# Reading a minibinder interface on peptide-methionine (R)-S-oxide reductase

The binder covers a surface of peptide-methionine (R)-S-oxide reductase made mostly of loops, with a short helical stretch and a little strand. Acidic side chains are plentiful here, interspersed with prolines, aromatic rings and other nonpolar groups.

Target sequence: MSRYPKFDAERDQEWKSRLTKLQYHVTREAGTERPNSGKYNLEDREGCYKCICCGHILFTSSMKYHSGCGWPAFHTEDPDAGIKRIEDNSHNMIRTEVRCGSCDAHLGHVFEDGPLEFGGERYCINSASMDFDNDTEGIDDN

Starting sequence of the 94-residue minibinder: GLSRAEQRRRNILAAIEALRKVIKFLEKLKAANPGKLIDIDEVKRFMRKQGMSEWFRDFVVKMLRRRRGSAAAAIKDLKRFENFNRRKLGLPDA

The binder's helix 1 lies along the target loop containing Leu116 and Phe118. Helix 3 crosses target Ser62 and His75, and helix 4 meets the loop around target Pro79. All structures and all shifts in binding described here come from computation, with nothing measured experimentally. Each candidate makes one change to the working design, the best sequence so far, and is compared with it.

## 1. Phe84 to Glu

Binder Phe84, in helix 4, rests against target Glu77 and Pro79. With Glu in its place, predicted binding is far weaker, and the change is dropped. The candidate cannot be placed reliably on the target, so its contacts are unknown. A plausible cause is that a negative charge replaces a nonpolar ring beside an already acidic loop.

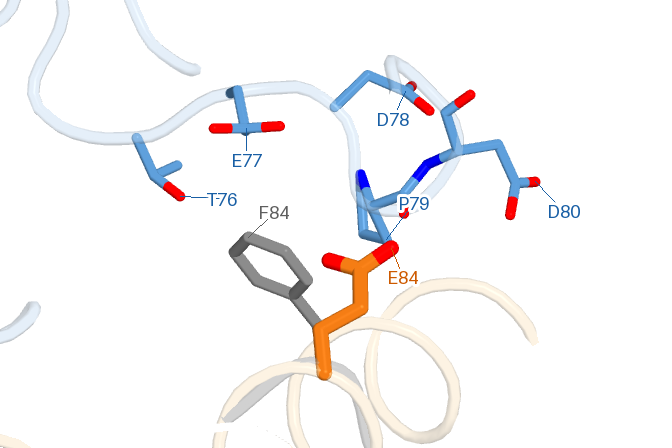
Phe84 to Glu, laid onto the earlier pose, with the old side chain gray, the new one orange and target Thr76 through Asp80 blue. Throughout, dashed lines are the polar contacts of just the one model drawn; some don't hold up in repeat predictions, and the text doesn't count them.

## 2. Phe81 to Val

Also in helix 4, binder Phe81 touches target Met63, Thr76 and Pro79. Predicted binding is essentially unchanged with Val, and Phe stays. Val contacts target Phe118 instead, while binder Arg8 and Ile12 reach target Gly119. Such adjustments may offset the loss of the ring.

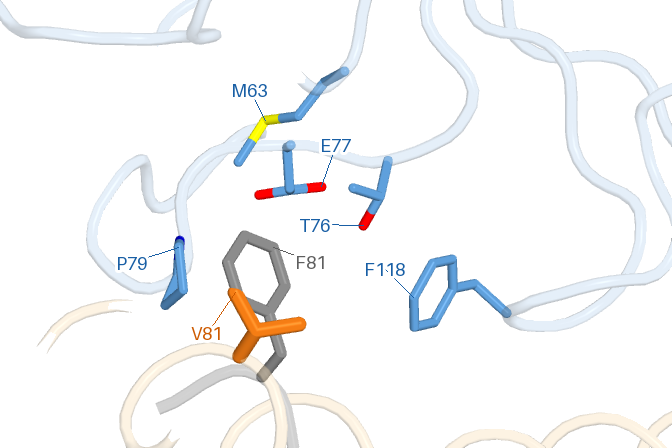
Phe81 to Val, with target Met63, Thr76, Pro79 and Phe118.

## 3. Arg67 to Lys

Arg67, in binder helix 3, has no consistent partner on the target. The Lys candidate is about equal by the score and is set aside. Lys finds no partner either, and exchanging one long, positive side chain for another probably alters little.

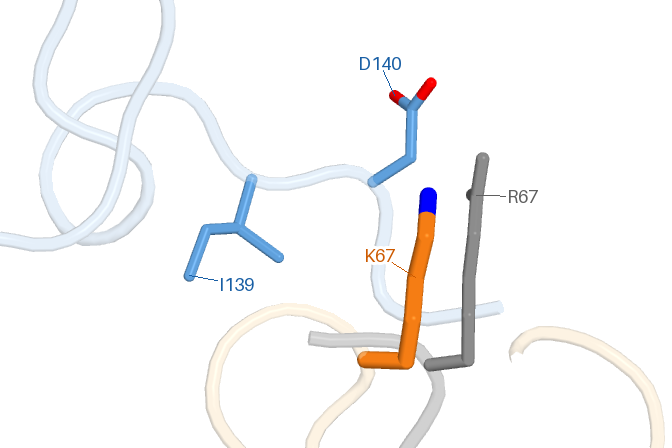
Arg67 to Lys, near target Ile139 and Asp140.

## 4. Ala15 to Leu

Binder Ala15 presents its methyl group from helix 1 to target Phe118. Leu is predicted to boost binding and enters the working design. It meets the same ring, and binder Arg8 gains a hydrogen bond to the backbone of target Gly119, though some other packing is lost. The larger nonpolar side chain likely covers Phe118 more fully.

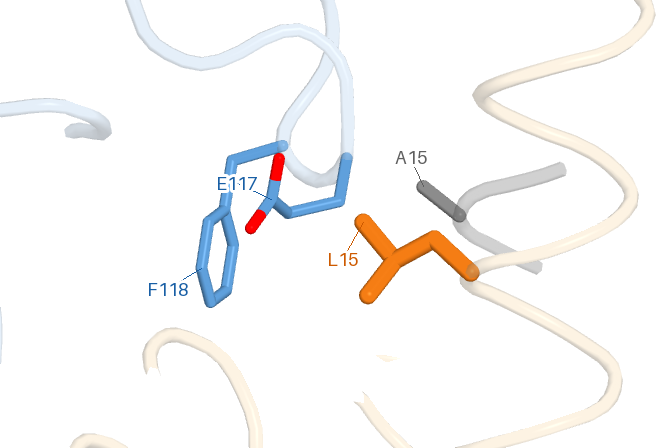
Ala15 to Leu, beside target Glu117 and Phe118.

## 5. Arg68 to Gln

Arg68, in the binder loop after helix 3, only grazes target Thr136. Gln leaves predicted affinity about the same and is not kept. It brushes target Glu137 instead, apparently trading one marginal contact for another.

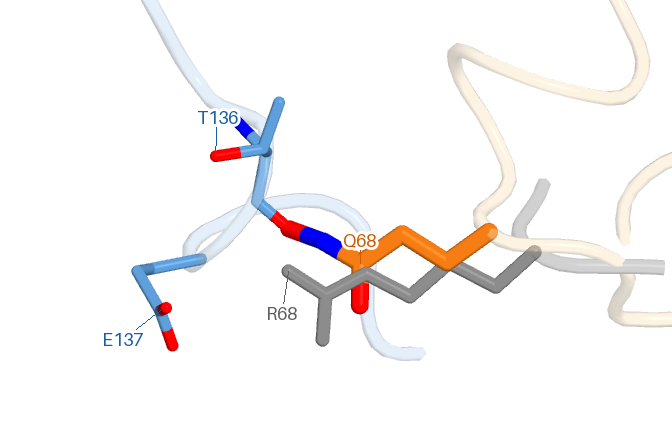
Arg68 to Gln, with target Thr136 and Glu137.

## 6. Ser70 to Arg

In the same binder loop, Ser70 makes no lasting contact with the target. Predicted binding hardly moves with Arg, so Ser remains. Arg just reaches target Asp141. Opposite charges attract, but such a glancing encounter near the target's chain end probably contributes little.

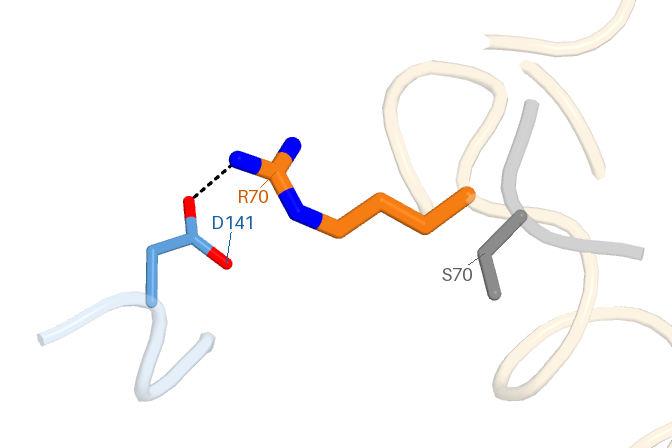
Ser70 to Arg, near target Asp141.

## 7. Phe84 to Met

This change replaces the binder ring lying on target Glu77 and Pro79 with a flexible chain. Predicted affinity is similar, and the working design retains Phe. Met holds Glu77 but not Pro79. Binder Lys88 gains a salt bridge to target Glu121, while binder Arg80 loses one to target Asp78. Long and nonpolar, Met seems a workable substitute for the ring.

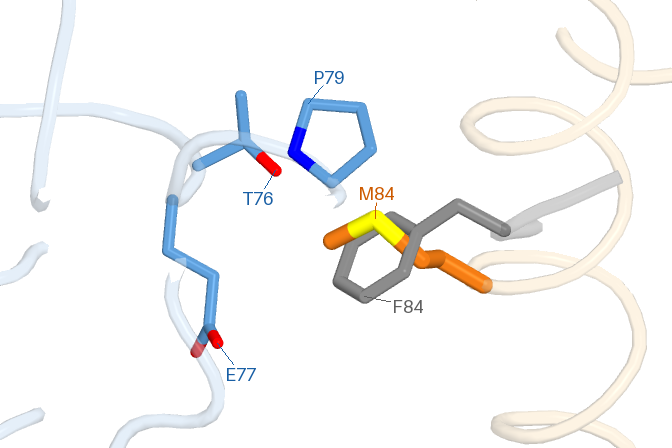
Phe84 to Met, with target Thr76, Glu77 and Pro79.

## 8. Phe84 to Ile

Here a branched side chain takes the place of binder Phe84 against target Glu77 and Pro79. Predicted affinity is lower, and Phe stays. Ile only skims Glu77. Taken with Glu and Met, this suggests that the position needs reach as well as nonpolar character: Ile carries its bulk close to the backbone.

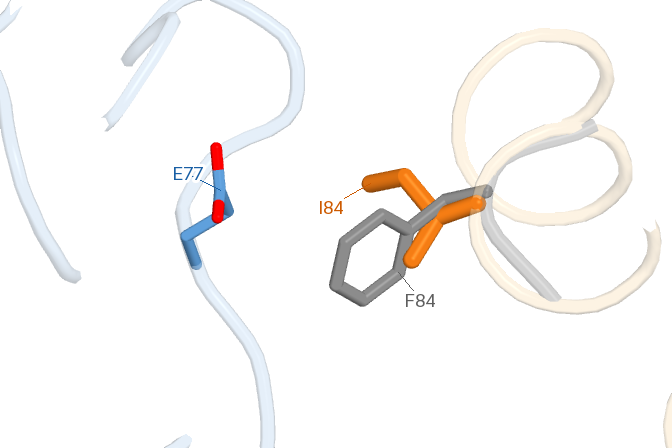
Phe84 to Ile beside target Glu77, with the old binder laid onto the new pose.

## 9. Ala73 to Ser

Binder Ala73, in helix 4, has no regular contact with the target. Ser makes no appreciable difference to predicted binding and is not adopted. It also lacks a target partner, so its hydroxyl presumably adds nothing to the interface.

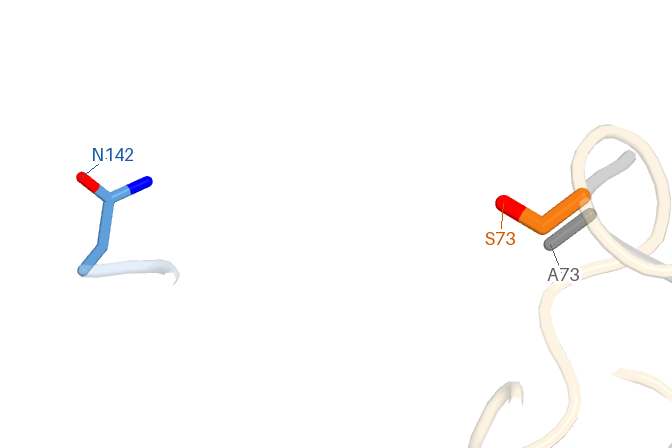
Ala73 to Ser, with target Asn142.

## 10. Arg68 to His

Binder loop residue Arg68 lightly touches target Thr136. With His, the candidate is roughly level by the score, and Arg remains. His makes a faint contact with target Ile139. Since Gln also leaves the prediction unchanged, this position appears tolerant.

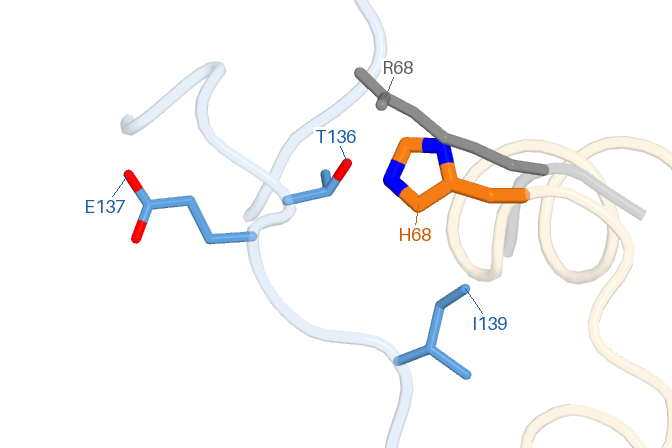
Arg68 to His, with target Thr136, Glu137 and Ile139.

## 11. Arg65 to Tyr

From helix 3, binder Arg65 just reaches target Glu46. Predicted binding is effectively unchanged with Tyr, which is not carried forward. The ring lies more fully against Glu46, but the added packing may merely make up for lost charge attraction.

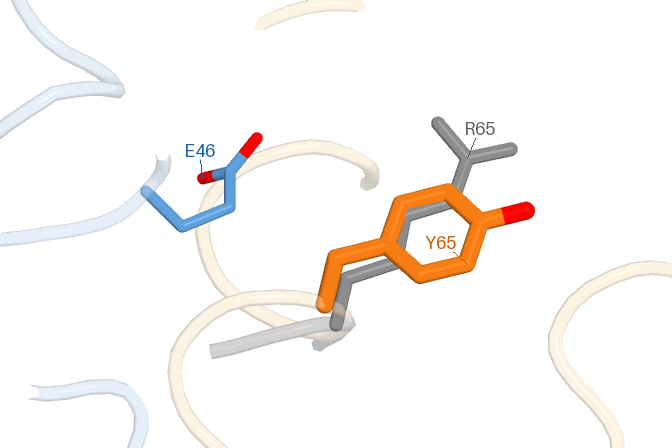
Arg65 to Tyr, beside target Glu46.

## 12. Arg67 to Leu

In the current working design, binder Arg67 leans against target Ile139. Predicted affinity is higher with Leu, which joins Leu15 in the working design. Leu itself only brushes Ile139. Neighbouring binder Arg68 settles against target Thr136, but binder Ser53 loses its hydrogen bond to target Glu117, and binder Asp77 approaches the like-charged target Asp78. The contacts do not clearly explain the gain; an uncharged, helix-favoring residue may help position the end of helix 3.

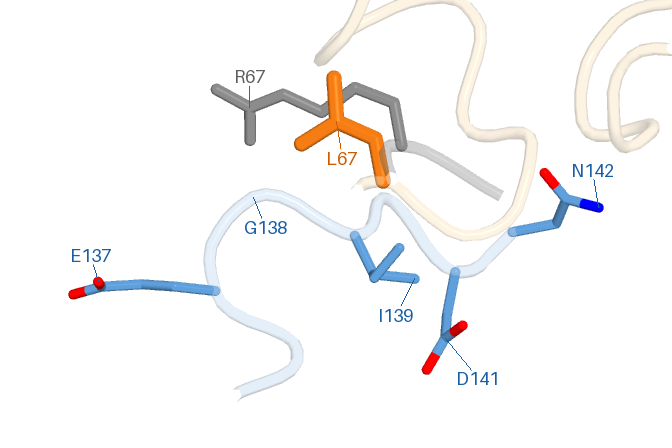
Arg67 to Leu, with target Glu137, Gly138, Ile139 and Asp141.

## 13. Arg66 to Tyr

Binder Arg66, in helix 3, lies against target Gly47 and Thr60. Tyr gives much the same predicted affinity, so Arg stays. Tyr keeps these partners and adds target Glu46, while binder Ile12 loses target Gly119. Either large side chain seems able to cover this patch.

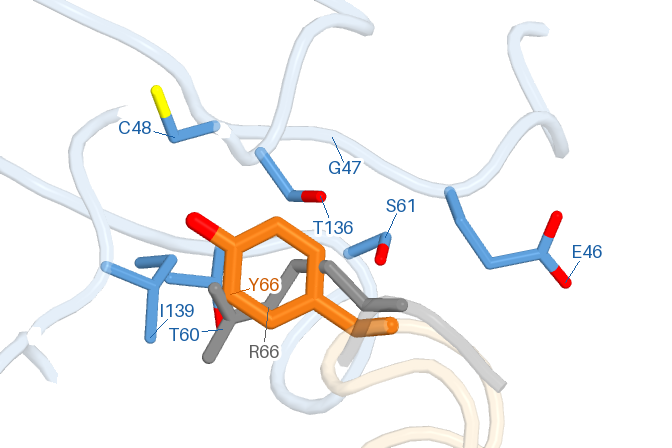
Arg66 to Tyr, with target Glu46, Gly47, Cys48 and Thr60.

## 14. Lys76 to Arg

Lys76, in binder helix 4, has no persistent target partner. The change to Arg is neutral for predicted binding and is left out. Arg has no partner either. Binder Asp77 is no longer close to target Asp78, which hints that this like-charge pairing costs little.

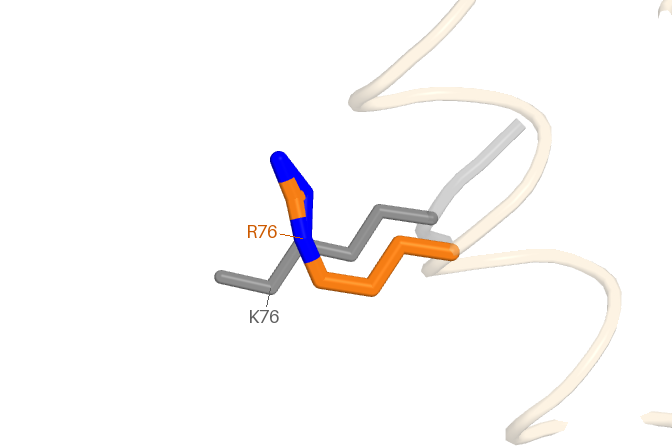
Lys76 to Arg, with no target residue near enough to draw.

## 15. Leu67 to Lys

Binder Leu67 makes light contact with target Ile139. Lys is predicted to diminish binding, and Leu is retained. Lys does not engage the target consistently, and its binder neighbours Arg66 and Arg68 lose target Gly47 and Thr136, respectively, although Arg66 gains a salt bridge to target Asp135. The result agrees with candidates 3 and 12: Lys and Arg behave alike here, and Leu may seat this segment better than either.

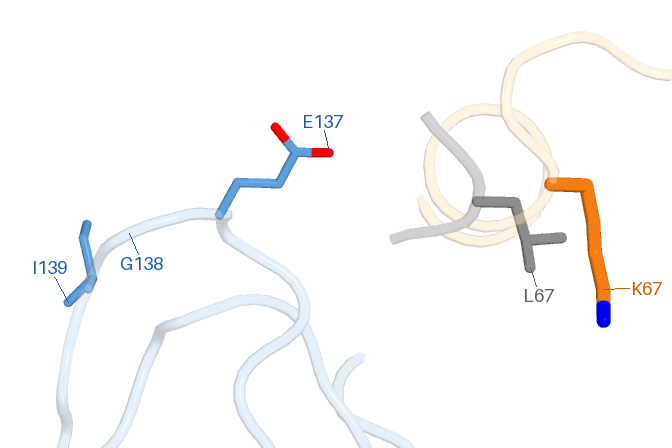
Leu67 to Lys, near target Glu137, Gly138 and Ile139.

## 16. Lys62 to Ala

Binder Lys62, in helix 3, lies against target Ser62. With Ala, predicted binding is greatly reduced, and the change is discarded. Ala still touches Ser62, but farther along the helix, binder Arg65 and Arg66 lose target Glu46 and Gly47, respectively. The local contact does not explain so large a drop. The length of Lys, or its positive charge on this acidic target, may help hold helix 3 in place.

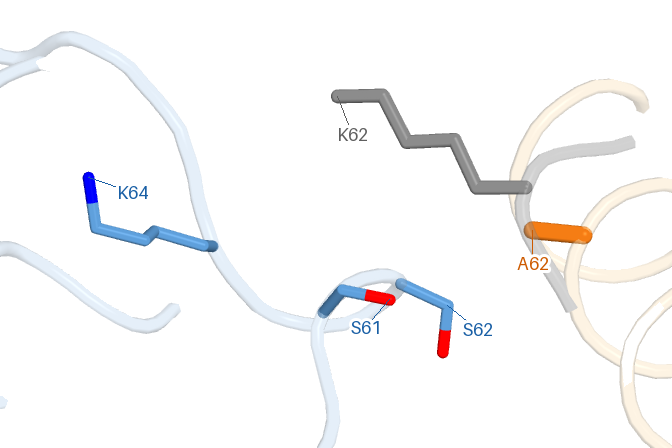
Lys62 to Ala, with target Ser61, Ser62 and Lys64.

## 17. Phe59 to Leu

Binder Phe59 projects from helix 3 among target Ser62, His75 and Phe118. The Leu candidate is far inferior by the score, so Phe stays. Leu only grazes Ser62 and His75 and loses Phe118, and new contacts from helix 1 do not compensate. The broad ring probably bridges these separate target segments in a way the smaller Leu cannot.

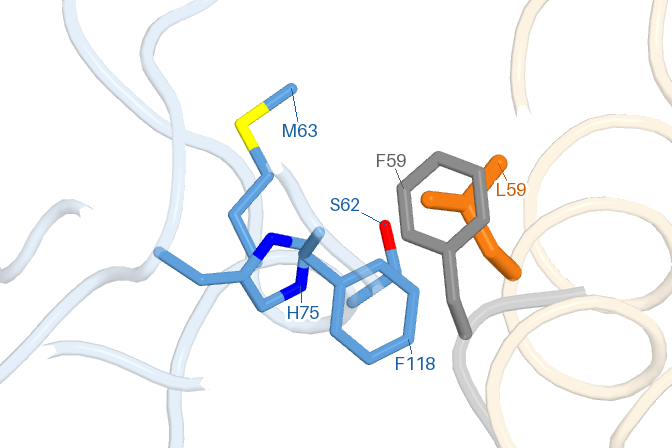
Phe59 to Leu, with target Ser62, Met63, His75 and Phe118.

## 18. Phe81 to Val

This change returns with Leu15 and Leu67 in place, and with binder Phe81 still against target Met63, Thr76 and Pro79. Predicted binding is again about unchanged, and Phe is kept. Val now makes only slight contact with Pro79. The ring apparently contributes less than its contacts suggest.

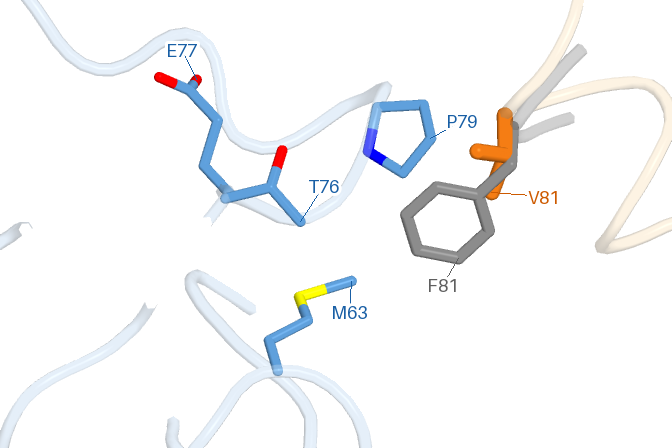
Phe81 to Val, with target Met63, Thr76, Glu77 and Pro79.

## The final design

The best design overall is candidate 12, which carries Ala15 to Leu and Arg67 to Leu. Its predicted binding is far stronger than that of the starting design, and its interface is modelled with confidence.

Final sequence: GLSRAEQRRRNILALIEALRKVIKFLEKLKAANPGKLIDIDEVKRFMRKQGMSEWFRDFVVKMLRRLRGSAAAAIKDLKRFENFNRRKLGLPDA

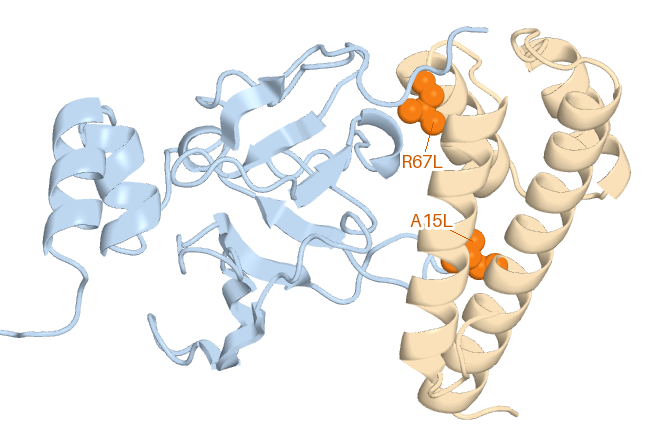
The whole final complex, with the target pale blue, the binder pale orange and the changed side chains, Leu15 and Leu67, as orange spheres.

## What this target wants from a binder

The predictions favor nonpolar coverage of target Phe118 and its surroundings. Binder position 59 does best with an aromatic ring spanning target Ser62, His75 and Phe118, and position 15 prefers Leu to Ala. Along helix 3, they favor the long, positive Lys at 62, and Leu over Arg or Lys at 67. Binder position 84 calls for a nonpolar side chain with enough reach to lie on the loop at target Glu77, such as Phe or Met.

The final model also places binder Trp55 against target Tyr65, His75, Pro115 and Glu117, and binder Arg80 in salt bridges with target Asp78 and Asp80. Neither is varied, so their importance is inferred from structure alone. Binder positions 65, 66, 68, 70, 73, 76 and 81 accept the replacements tried, without predicted gain.

The predictions argue against shrinking the side chains at binder positions 59 and 62, and against a negative or short, branched residue at 84. They also give no support to adding positive charge simply because the target is acidic: it does nothing at binder position 70 and is disfavored at 67.